# A nanobody against a Gemmobacter TNase-like domain-containing protein

Target sequence: MAVRARAIPLCRARGAALAPRRPVAHHRAKPLQSEVMRLNPELTAYIFVTLLVLWSAAHRYAPVAPRSGEAQKPVTREAPGGLVGCTTGYVYDGDTVELICGNRRDRARLAGYDAPETHEPGCAAEATLGARATDRLRGLLRAATPAMTDLGIDKYGRRLIRLRLPGGEDVADRMIAEGLAVAYDGAQRIDWCARIAASGGAKWLSP

Starting nanobody, numbered sequentially along the chain: EVQLVESGGGVVQPGGSLRLSCVASRIPVSGYYMAWYRQTPGNQRDWLATISSDGRLLYADSVKGRFTVSRDNAKNTVYLQMNSLRPEDTALYYCRDNNYGYWGQGTLVTVSS

Structure prediction before any mutation:
């Protein structure tokens, strides 16, 4: 019936390099008409080796997006009392919220996942998915008061926290489960634009 | 290449049941967030259910209690058991790898009136 999915890889993982691949190119094979290179065996071998290397890299390495971004370091344990009496406030984007602790206001990064950028997105599709992630997080926090776990301060001075909804469900799991974010442990952030393009572009972002 | 192949769709009467399968190749379903979505014409794909990397089950409110997601790591397969089906469940159902965003091509479920 239908052999349909496509491969790429990811940052999570390890994981495994299990990835949905890039669509690099499935039909960009027009250069494959390069039989115009005739019967030159050395050039043919070169092309073959090059294709094998590219294929192996695409297969073994997740869609590599070696890029810096906000890194989530292994968290430092702090006493839970640091967040006593705090609640979430404004939602800045899909993984960043305000904390309101009496008269004090802080900014907290939700650990465990990375959401697409809304402030400086790399492409329109990233901005669109980022807006959805932001709206969804707002909805979750409006519908229920989460329990917080303090995980310490990142290198940018932001508090890292985990949020759990009533019933114990982790907000990070919900966001990833709905396809609005990816798991993230502080290593390299993915290239959201490449990921969205590999997953069918804007089809699942808008009708 | 990663491939996700859905099967098990078909026509059922309201109140009936179906089990959908999604066989993955080139990625393990273990350790990944594997999800089910559905789509009706003219609409975006709606998230239904996910089995997380370590086996937690998450559901959209619209299907909670009627649908169950599960996986069999040995067969590299994810399942969606759909019970108490209703006409509004008629849709094209998709499997997705939510770590990397790969989609299957879908399997049609029709709940006949």
């Amino acid at each position: 019936m239908a052999v349909r999915a496509r491969a790429i890889p990811l940052c999570r993982a390890r994981g495994a390099a299990l990835a949905p691949r890039r669509p690099v190119a499935h039909h960009r094979a027009k250069p494959l008409q390069s039989e115009v290179m005739r019967l030159n065996p050395e050039l043919t071998a070169y092309i073959f080796v090059t294709l094998l290397v590219l294929w192996s890299a695409a297969h073994r390495y997740a869609p590599v997006a070696p890029r810096s971004g906000e890194a989530q370091k292994p968290v430092t344990r702090e006493a839970p009392g640091g967040l006593v009496g705090c609640t979430t406030g404004y939602v800045y984007d899909g993984d960043t919220v305000e904390l309101i602790c009496g008269n004090r206001r802080d900014r907290a990064r939700l650990a465990g996942y990375d959401a697409p950028e809304t402030h400086e997105p790399g492409c329109a599709a990233e901005a669109t998915l980022g807006a959805r992630a932001t709206d969804r997080l707002r909805g979750l926090l409006r519908a229920a008061t989460p329990a917080m776990t303090d995980l310490g301060i990142d290198k940018y001075g932001r508090r890292l926290i985990r949020l759990r909804l009533p019933g114990g469900e982790d907000v990070a799991d919900r966001m990833i489960a709905e396809g609005l974010a990816v798991a993230y442990d502080g290593a390299q952030r993915i290239d959201w634009c490449a990921r969205i393009a590999a997953s069918g572009g804007a089809k699942w972002l808008s009708p | 290449e990663v491939q996700l192949v859905e099967s098990g769709g078909g026509v059922v009467q309201p109140g009936g049941s179906l089990r959908l399968s999604c066989v993955a190749s080139r990625i393990p379903v273990s350790g990944y967030y594997m999800a089910w979505y559905r789509q009706t014409p003219g609409n975006q794909r709606d998230w239904l259910a996910t089995i997380s990397s370590d086996g937690r089950l998450l559901y959209a409110d619209s299907v909670k209690g009627r649908f169950t997601v599960s996986r069999d790591n040995a067969k590299n397969t994810v399942y969606l058991q759909m019970n108490s089906l209703r006409p509004e469940d008629t849709a094209l159902y998709y499997c997705r790898d939510n770590n990397y965003g790969y989609w299957g091509q879908g399997t049609l479920v029709t709940v006949s009136s």

Every structure and binding outcome here comes from prediction, and none was measured.

## CDR3 and the neighbouring loops

The predicted effect of Y100W on binding is neutral. The binder's Tyr100, in CDR3, packs against the target's Arg195, whereas tryptophan only grazes Arg195 and Ser199. The pose shifts, and framework Lys64 no longer sits near the like charge of target Arg174. The larger ring seems to buy nothing, and the starting design stays.

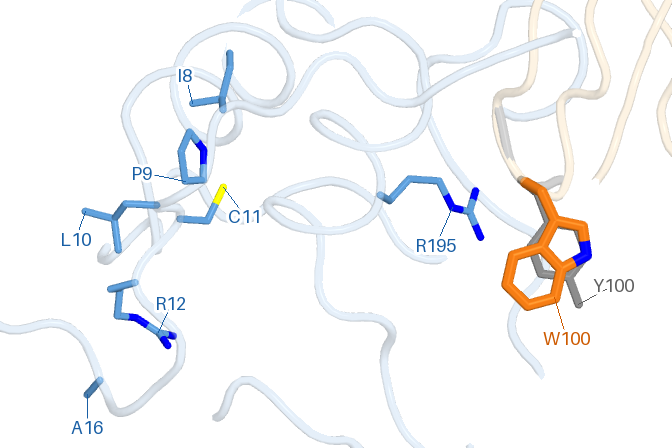
Y100W with target Arg195 and Ile8 to Arg12, showing the old side chain in gray, the new one in orange and target residues in blue. In every panel, a dashed line is a polar contact in that particular model; only those that persist from model to model count as bonds in the text.

I'd call N98K a heavy loser for predicted binding. Asn98 in CDR3 hydrogen-bonds to the backbone of the target's Ile176 and Ala177, and with lysine there is no reliable pose. A short, neutral amide suits exposed backbone at the end of a helix, and a long, charged chain probably cannot take its place.

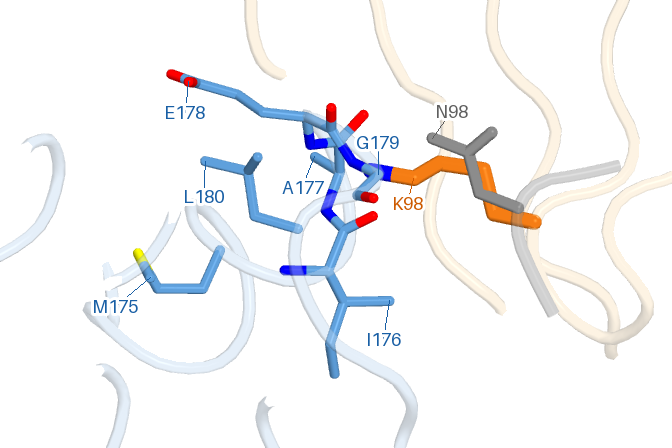
N98K laid onto the earlier pose, with target Met175 to Leu180.

With P28I, V29L, N99T and Y100I together, the binder's hold is expected to loosen. The CDR1 positions, 28 and 29, make no steady contact before or after. Thr99 keeps the backbone hydrogen bond to target Arg195, and Ile100 trades packing for another such bond. In the shifted pose, Asn98 gains a backbone bond to Arg195 but loses its bond to target Ile176, while the binder's Arg96 comes close to Arg195, a like charge. Those last changes may outweigh the new bonds, but no single substitution can be blamed.

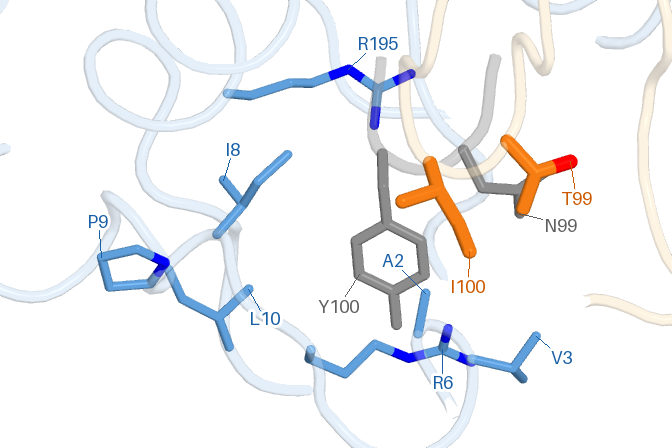
Y100I and N99T with target Arg195, Arg6 and Ile8 to Leu10.

The computed effect of T50W, R56H, D97M and Y100E is strongly negative, and no pose can be trusted. In CDR2, Thr50 normally packs on target Ala177 and bonds to its backbone, and Arg56 forms a salt bridge with target Asp173. Tryptophan may be too bulky for the first job, and histidine is shorter than arginine and mostly uncharged. Asp97 has no steady contact to lose, but Tyr100's packing ring is also gone, so the cause is unresolved.

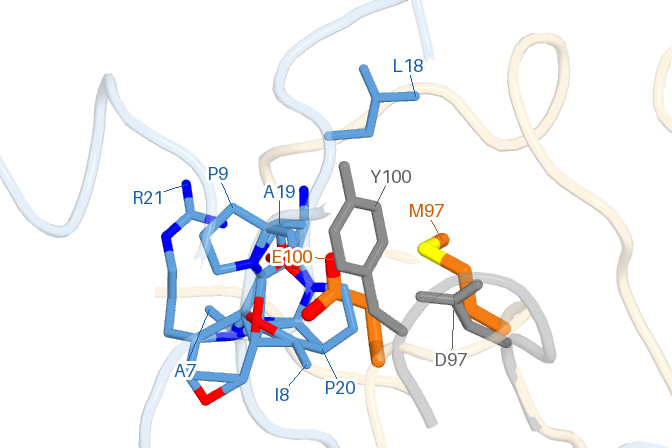
Y100E and D97M laid onto the earlier pose, with target Ala7 to Pro9 and Leu18 to Arg21.

I'd call the mutant with I27L, R56Q, Y100R and Y102F a big loser in the prediction. Neutral Gln56 gives up the salt bridge and hardly reaches target Asp173, and Arg100 only brushes target Arg195. Positions 27 and 102 still make no steady contact. The pose moves, breaking framework Tyr37's bond to the target's Glu178 backbone and parting Lys64 from Arg174. I suspect the missing salt bridge, though it is not tested alone.

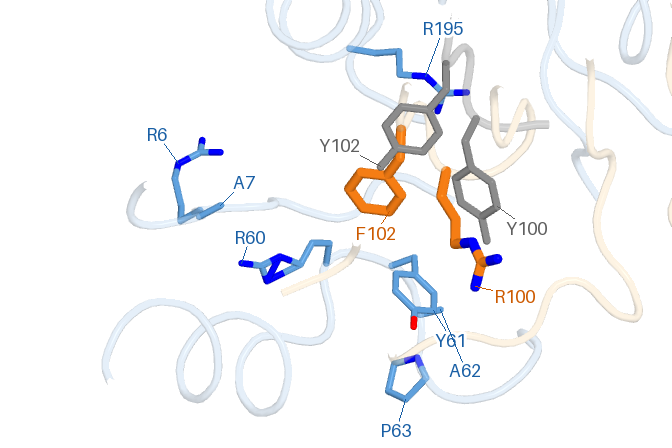
Y100R and Y102F with target Arg195 and Arg60 to Pro63.

Provided T50E, R56W, Y100L and Y102L are present, the modelled hold loosens drastically, leaving no dependable pose. The binder loses the arginine that pairs with target Asp173 and, in place of Thr50, brings a carboxylate to an already acidic helix. That seems a poor match, although the CDR3 leucines, one replacing the ring on Arg195, could contribute.

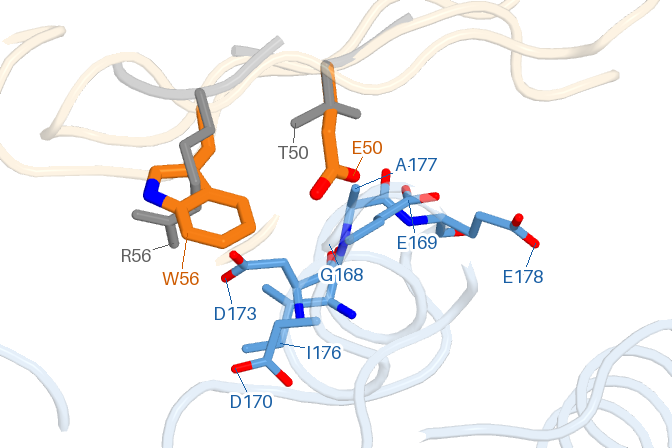
R56W and T50E laid onto the earlier pose, with target Asp173 and Ile176 to Glu178.

The predicted effect of Y100N is positive, and this mutant becomes the best design so far. Where tyrosine packs on target Arg195, asparagine makes only glancing contact, and the pose shifts. The contacts don't explain the gain, since tryptophan also loses that packing and is merely neutral. Perhaps a small polar residue lets CDR3 settle more comfortably.

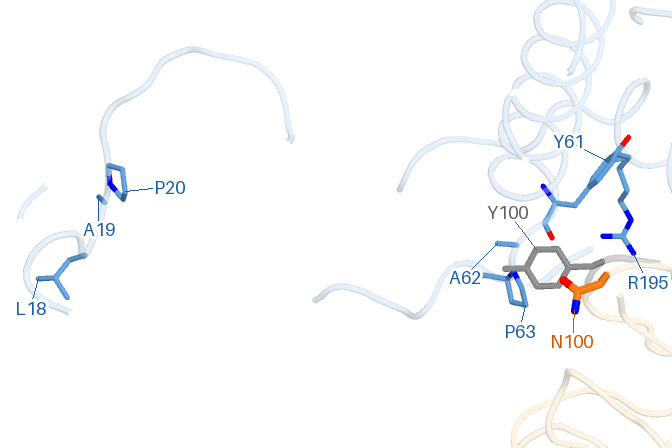
Y100N with target Arg195, Leu18 to Pro20 and Tyr61 to Pro63.

I'd call A35E, T50L, Y59I and N100Y together a severe loser for predicted binding, with no credible pose. Glu35 puts a charge where the binder's small alanine just reaches target Ala177, and Leu50 lacks the hydroxyl that bonds to Ala177's backbone. Tyr59 binds target Arg174 through its backbone, which isoleucine could in principle preserve. Tyr100 simply restores the starting residue, so I suspect crowding around Ala177. Asn100 stays.

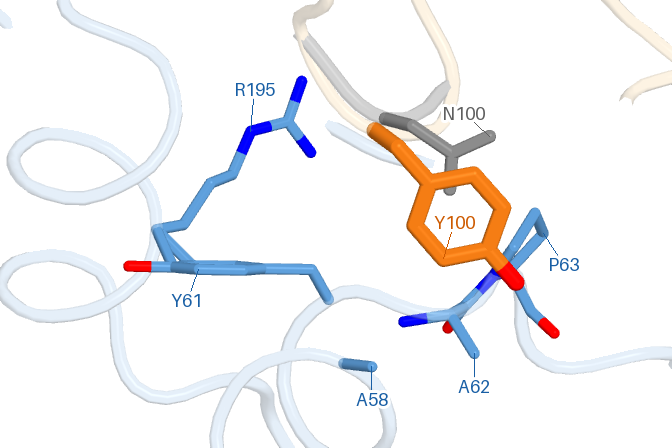
N100Y laid onto the earlier pose, with target Arg195 and Tyr61 to Pro63.

With N98G, the binder's hold is predicted to loosen sharply. Removing the amide removes its bonding to the backbone at the end of the target helix, and Gly98 instead makes a backbone-to-backbone bond with target Ala183. The whole binder slips. Its Tyr33 leaves Ala177 to pack on Asp173 and Ala183, Tyr37 switches its bond from Glu178 to Ala177, and Thr50 loses its bond to Ala177. Taken with the lysine result, this suggests that Asn98 sets the register of the interface.

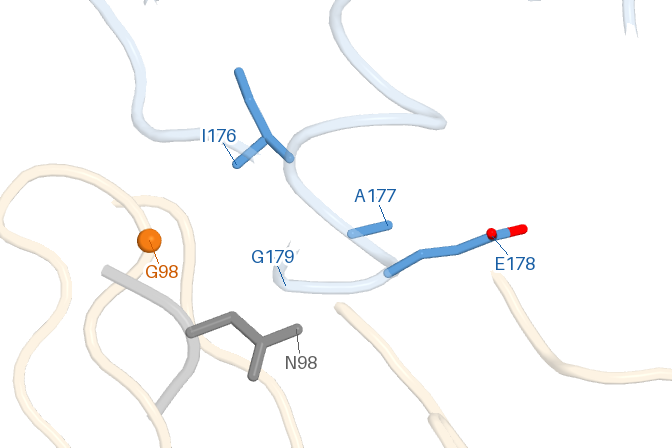
N98G with target Ile176 to Gly179.

## CDR1 and CDR2 along the target helix

The computed effect of Y59D is neutral, so the best design so far is unchanged. This CDR2 position hydrogen-bonds to target Arg174 through its backbone, and aspartate does so just as tyrosine does. The new charge finds no salt bridge, and the side chain appears to matter little.

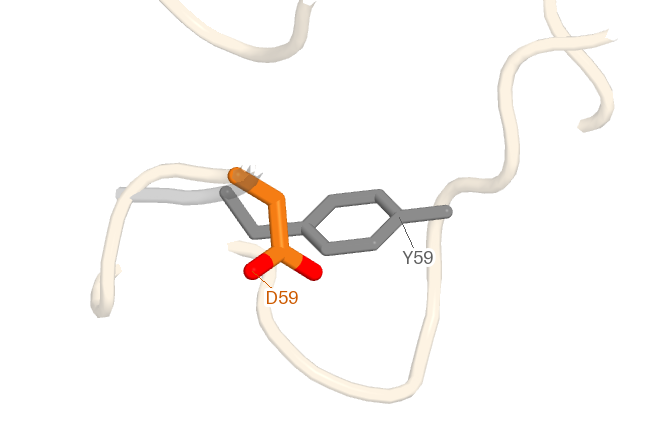
Y59D, with no target residue close enough to be drawn.

I'd call Y33R a major loser for modelled binding. Tyr33 in CDR1 hydrogen-bonds to target Asp173 and packs on Ile176 and Ala177. Arginine might seem a good partner for the aspartate, yet the mutant has no reliable pose. A flexible, charged chain is probably a poor substitute for a flat ring on that nonpolar patch.

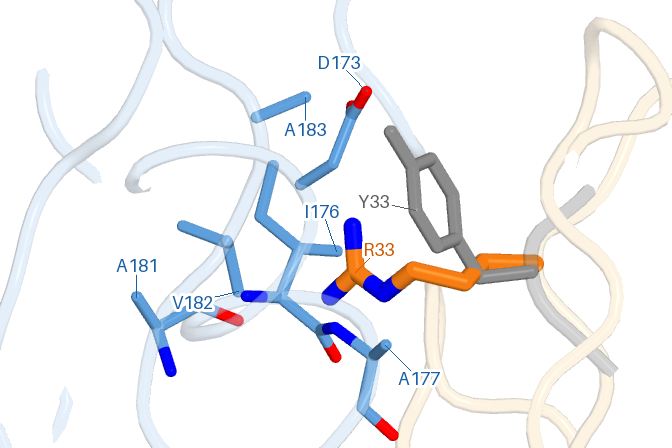
Y33R laid onto the earlier pose, with target Asp173, Ile176, Ala177 and Ala181 to Ala183.

Once L58P is present, the predicted hold loosens greatly and the pose becomes uncertain. Leu58 in CDR2 lies across the target's Glu169, Asp173, Arg174 and Ala177. Proline cannot reach as far and may distort the strand that also carries Tyr59's backbone bond.

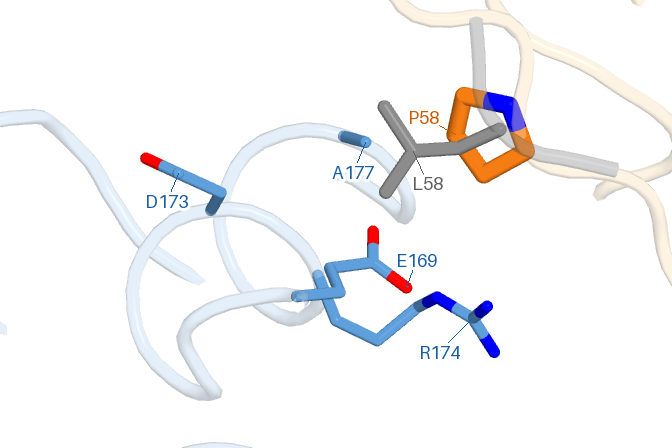
L58P with target Glu169, Asp173, Arg174 and Ala177.

The predicted effect of Y33F is negative. The binder's ring still packs on target Ile176 and Ala177, but the hydrogen bond to Asp173 goes with the hydroxyl. Since this costs less than arginine does, I infer that the ring holds the pose and the hydroxyl adds to it.

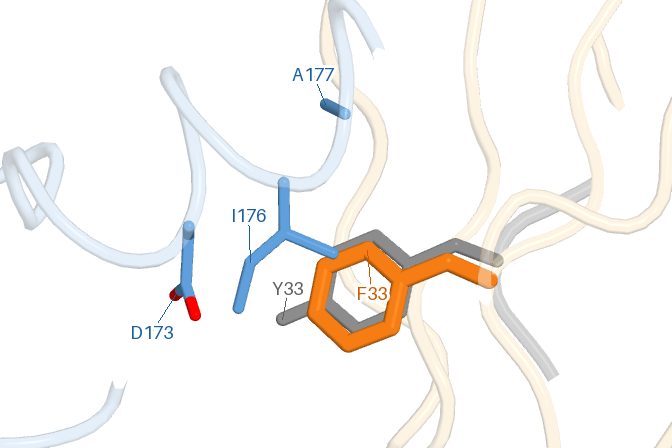
Y33F with target Asp173, Ile176 and Ala177.

## Position 99 and the helix face

I'd call N99K a loser for predicted binding. The backbone bond from this CDR3 position to target Arg195 survives, so the contacts give no explanation. Extra positive charge near that arginine is one possibility.

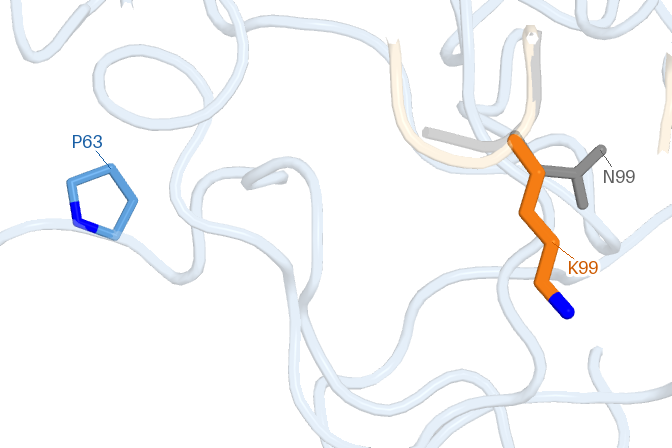
N99K with target Pro63.

Provided P28T, D54K, L58F and N99T are present, the hold is expected to tighten, and all are carried forward in the new best design so far. Phe58 covers the same target residues as leucine, Glu169, Asp173, Arg174 and Ala177, with a broader, flatter surface. Thr99 keeps the backbone bond to Arg195, and positions 28 and 54 make no steady contact before or after. Elsewhere, the binder's Asn98 gains packing on target Gly179, while framework Trp47 stops packing on Ala177. Phe58 is a plausible contributor, but the gain belongs to the set.

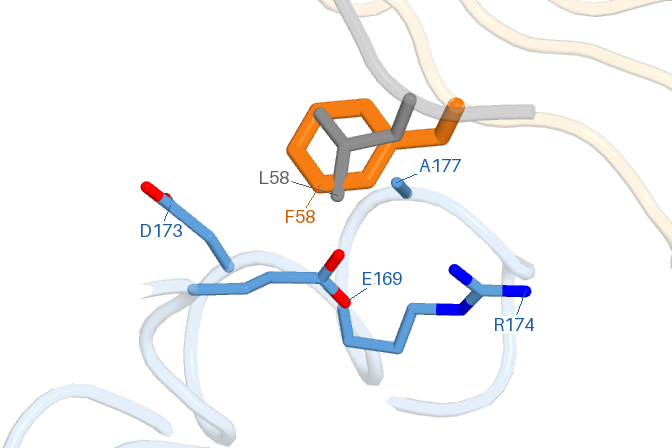
L58F with target Glu169, Asp173, Arg174 and Ala177.

The computed effect of Y33L, F58Y, R96I and T99Y is strongly negative, with no trustworthy pose. Leu33 lacks both the ring and the hydroxyl that engage the target helix, and Tyr58 adds a hydroxyl to a packing site. Ile96 removes a like charge near target Arg195, but also the long side chain lying on Trp204. Tyr99 adds bulk where the contact is through the backbone. The other substitutions at position 33 make Y33L a suspect, though this mutant cannot isolate it.

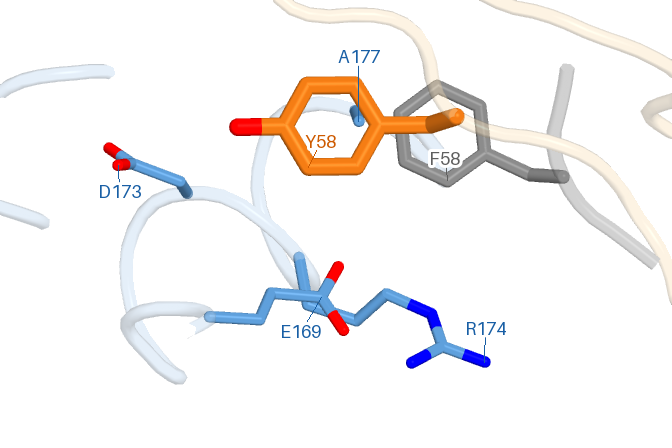
F58Y laid onto the earlier pose, with target Glu169, Asp173, Arg174 and Ala177.

## What the target wants

The best design overall carries P28T, D54K, L58F, N99T and Y100N, and is predicted to bind better than the start, with a confidently modelled interface.

Final sequence: EVQLVESGGGVVQPGGSLRLSCVASRITVSGYYMAWYRQTPGNQRDWLATISSKGRLFYADSVKGRFTVSRDNAKNTVYLQMNSLRPEDTALYYCRDNTNGYWGQGTLVTVSS

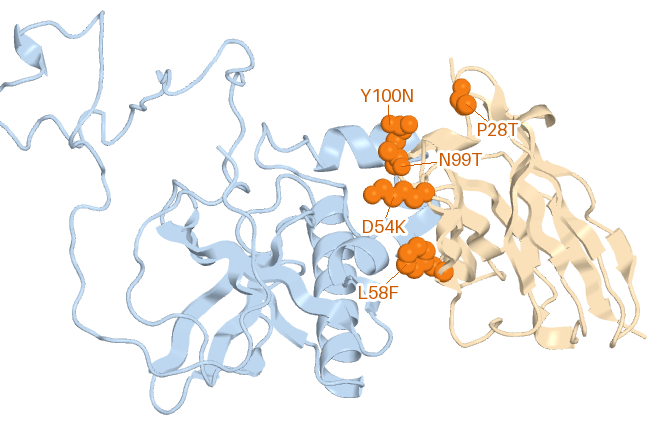
The final complex, with the target in pale blue, the binder in pale orange and side chains that differ from the start as orange spheres.

The predictions favor a close fit to the target helix from Asp173 to Glu178. On the binder, that means tyrosine at 33 for both packing and hydrogen bonding, asparagine at 98 for the exposed backbone, and a sizeable hydrophobic residue, leucine or phenylalanine, at 58. Small, polar Thr50 on target Ala177 and positive Arg56 opposite Asp173 also look worth keeping, though they are only ever changed alongside other positions.

Near target Arg195, the predictions favor modest, neutral polar residues: asparagine or threonine at binder position 99, and asparagine at 100. Position 59 works through its backbone and tolerates aspartate. The framework contacts are never varied, but in the final model Tyr37 and Trp47 hold the same helix, Gln44 bonds to target Arg132, and Tyr37, Arg45 and Trp103 join CDR3's Arg96 around target Trp204.

The predictions argue against arginine or loss of the hydroxyl at binder position 33, lysine or glycine at 98, proline at 58 and lysine at 99. More tentatively, they disfavor bulk or charge crowded against the target's Ala177.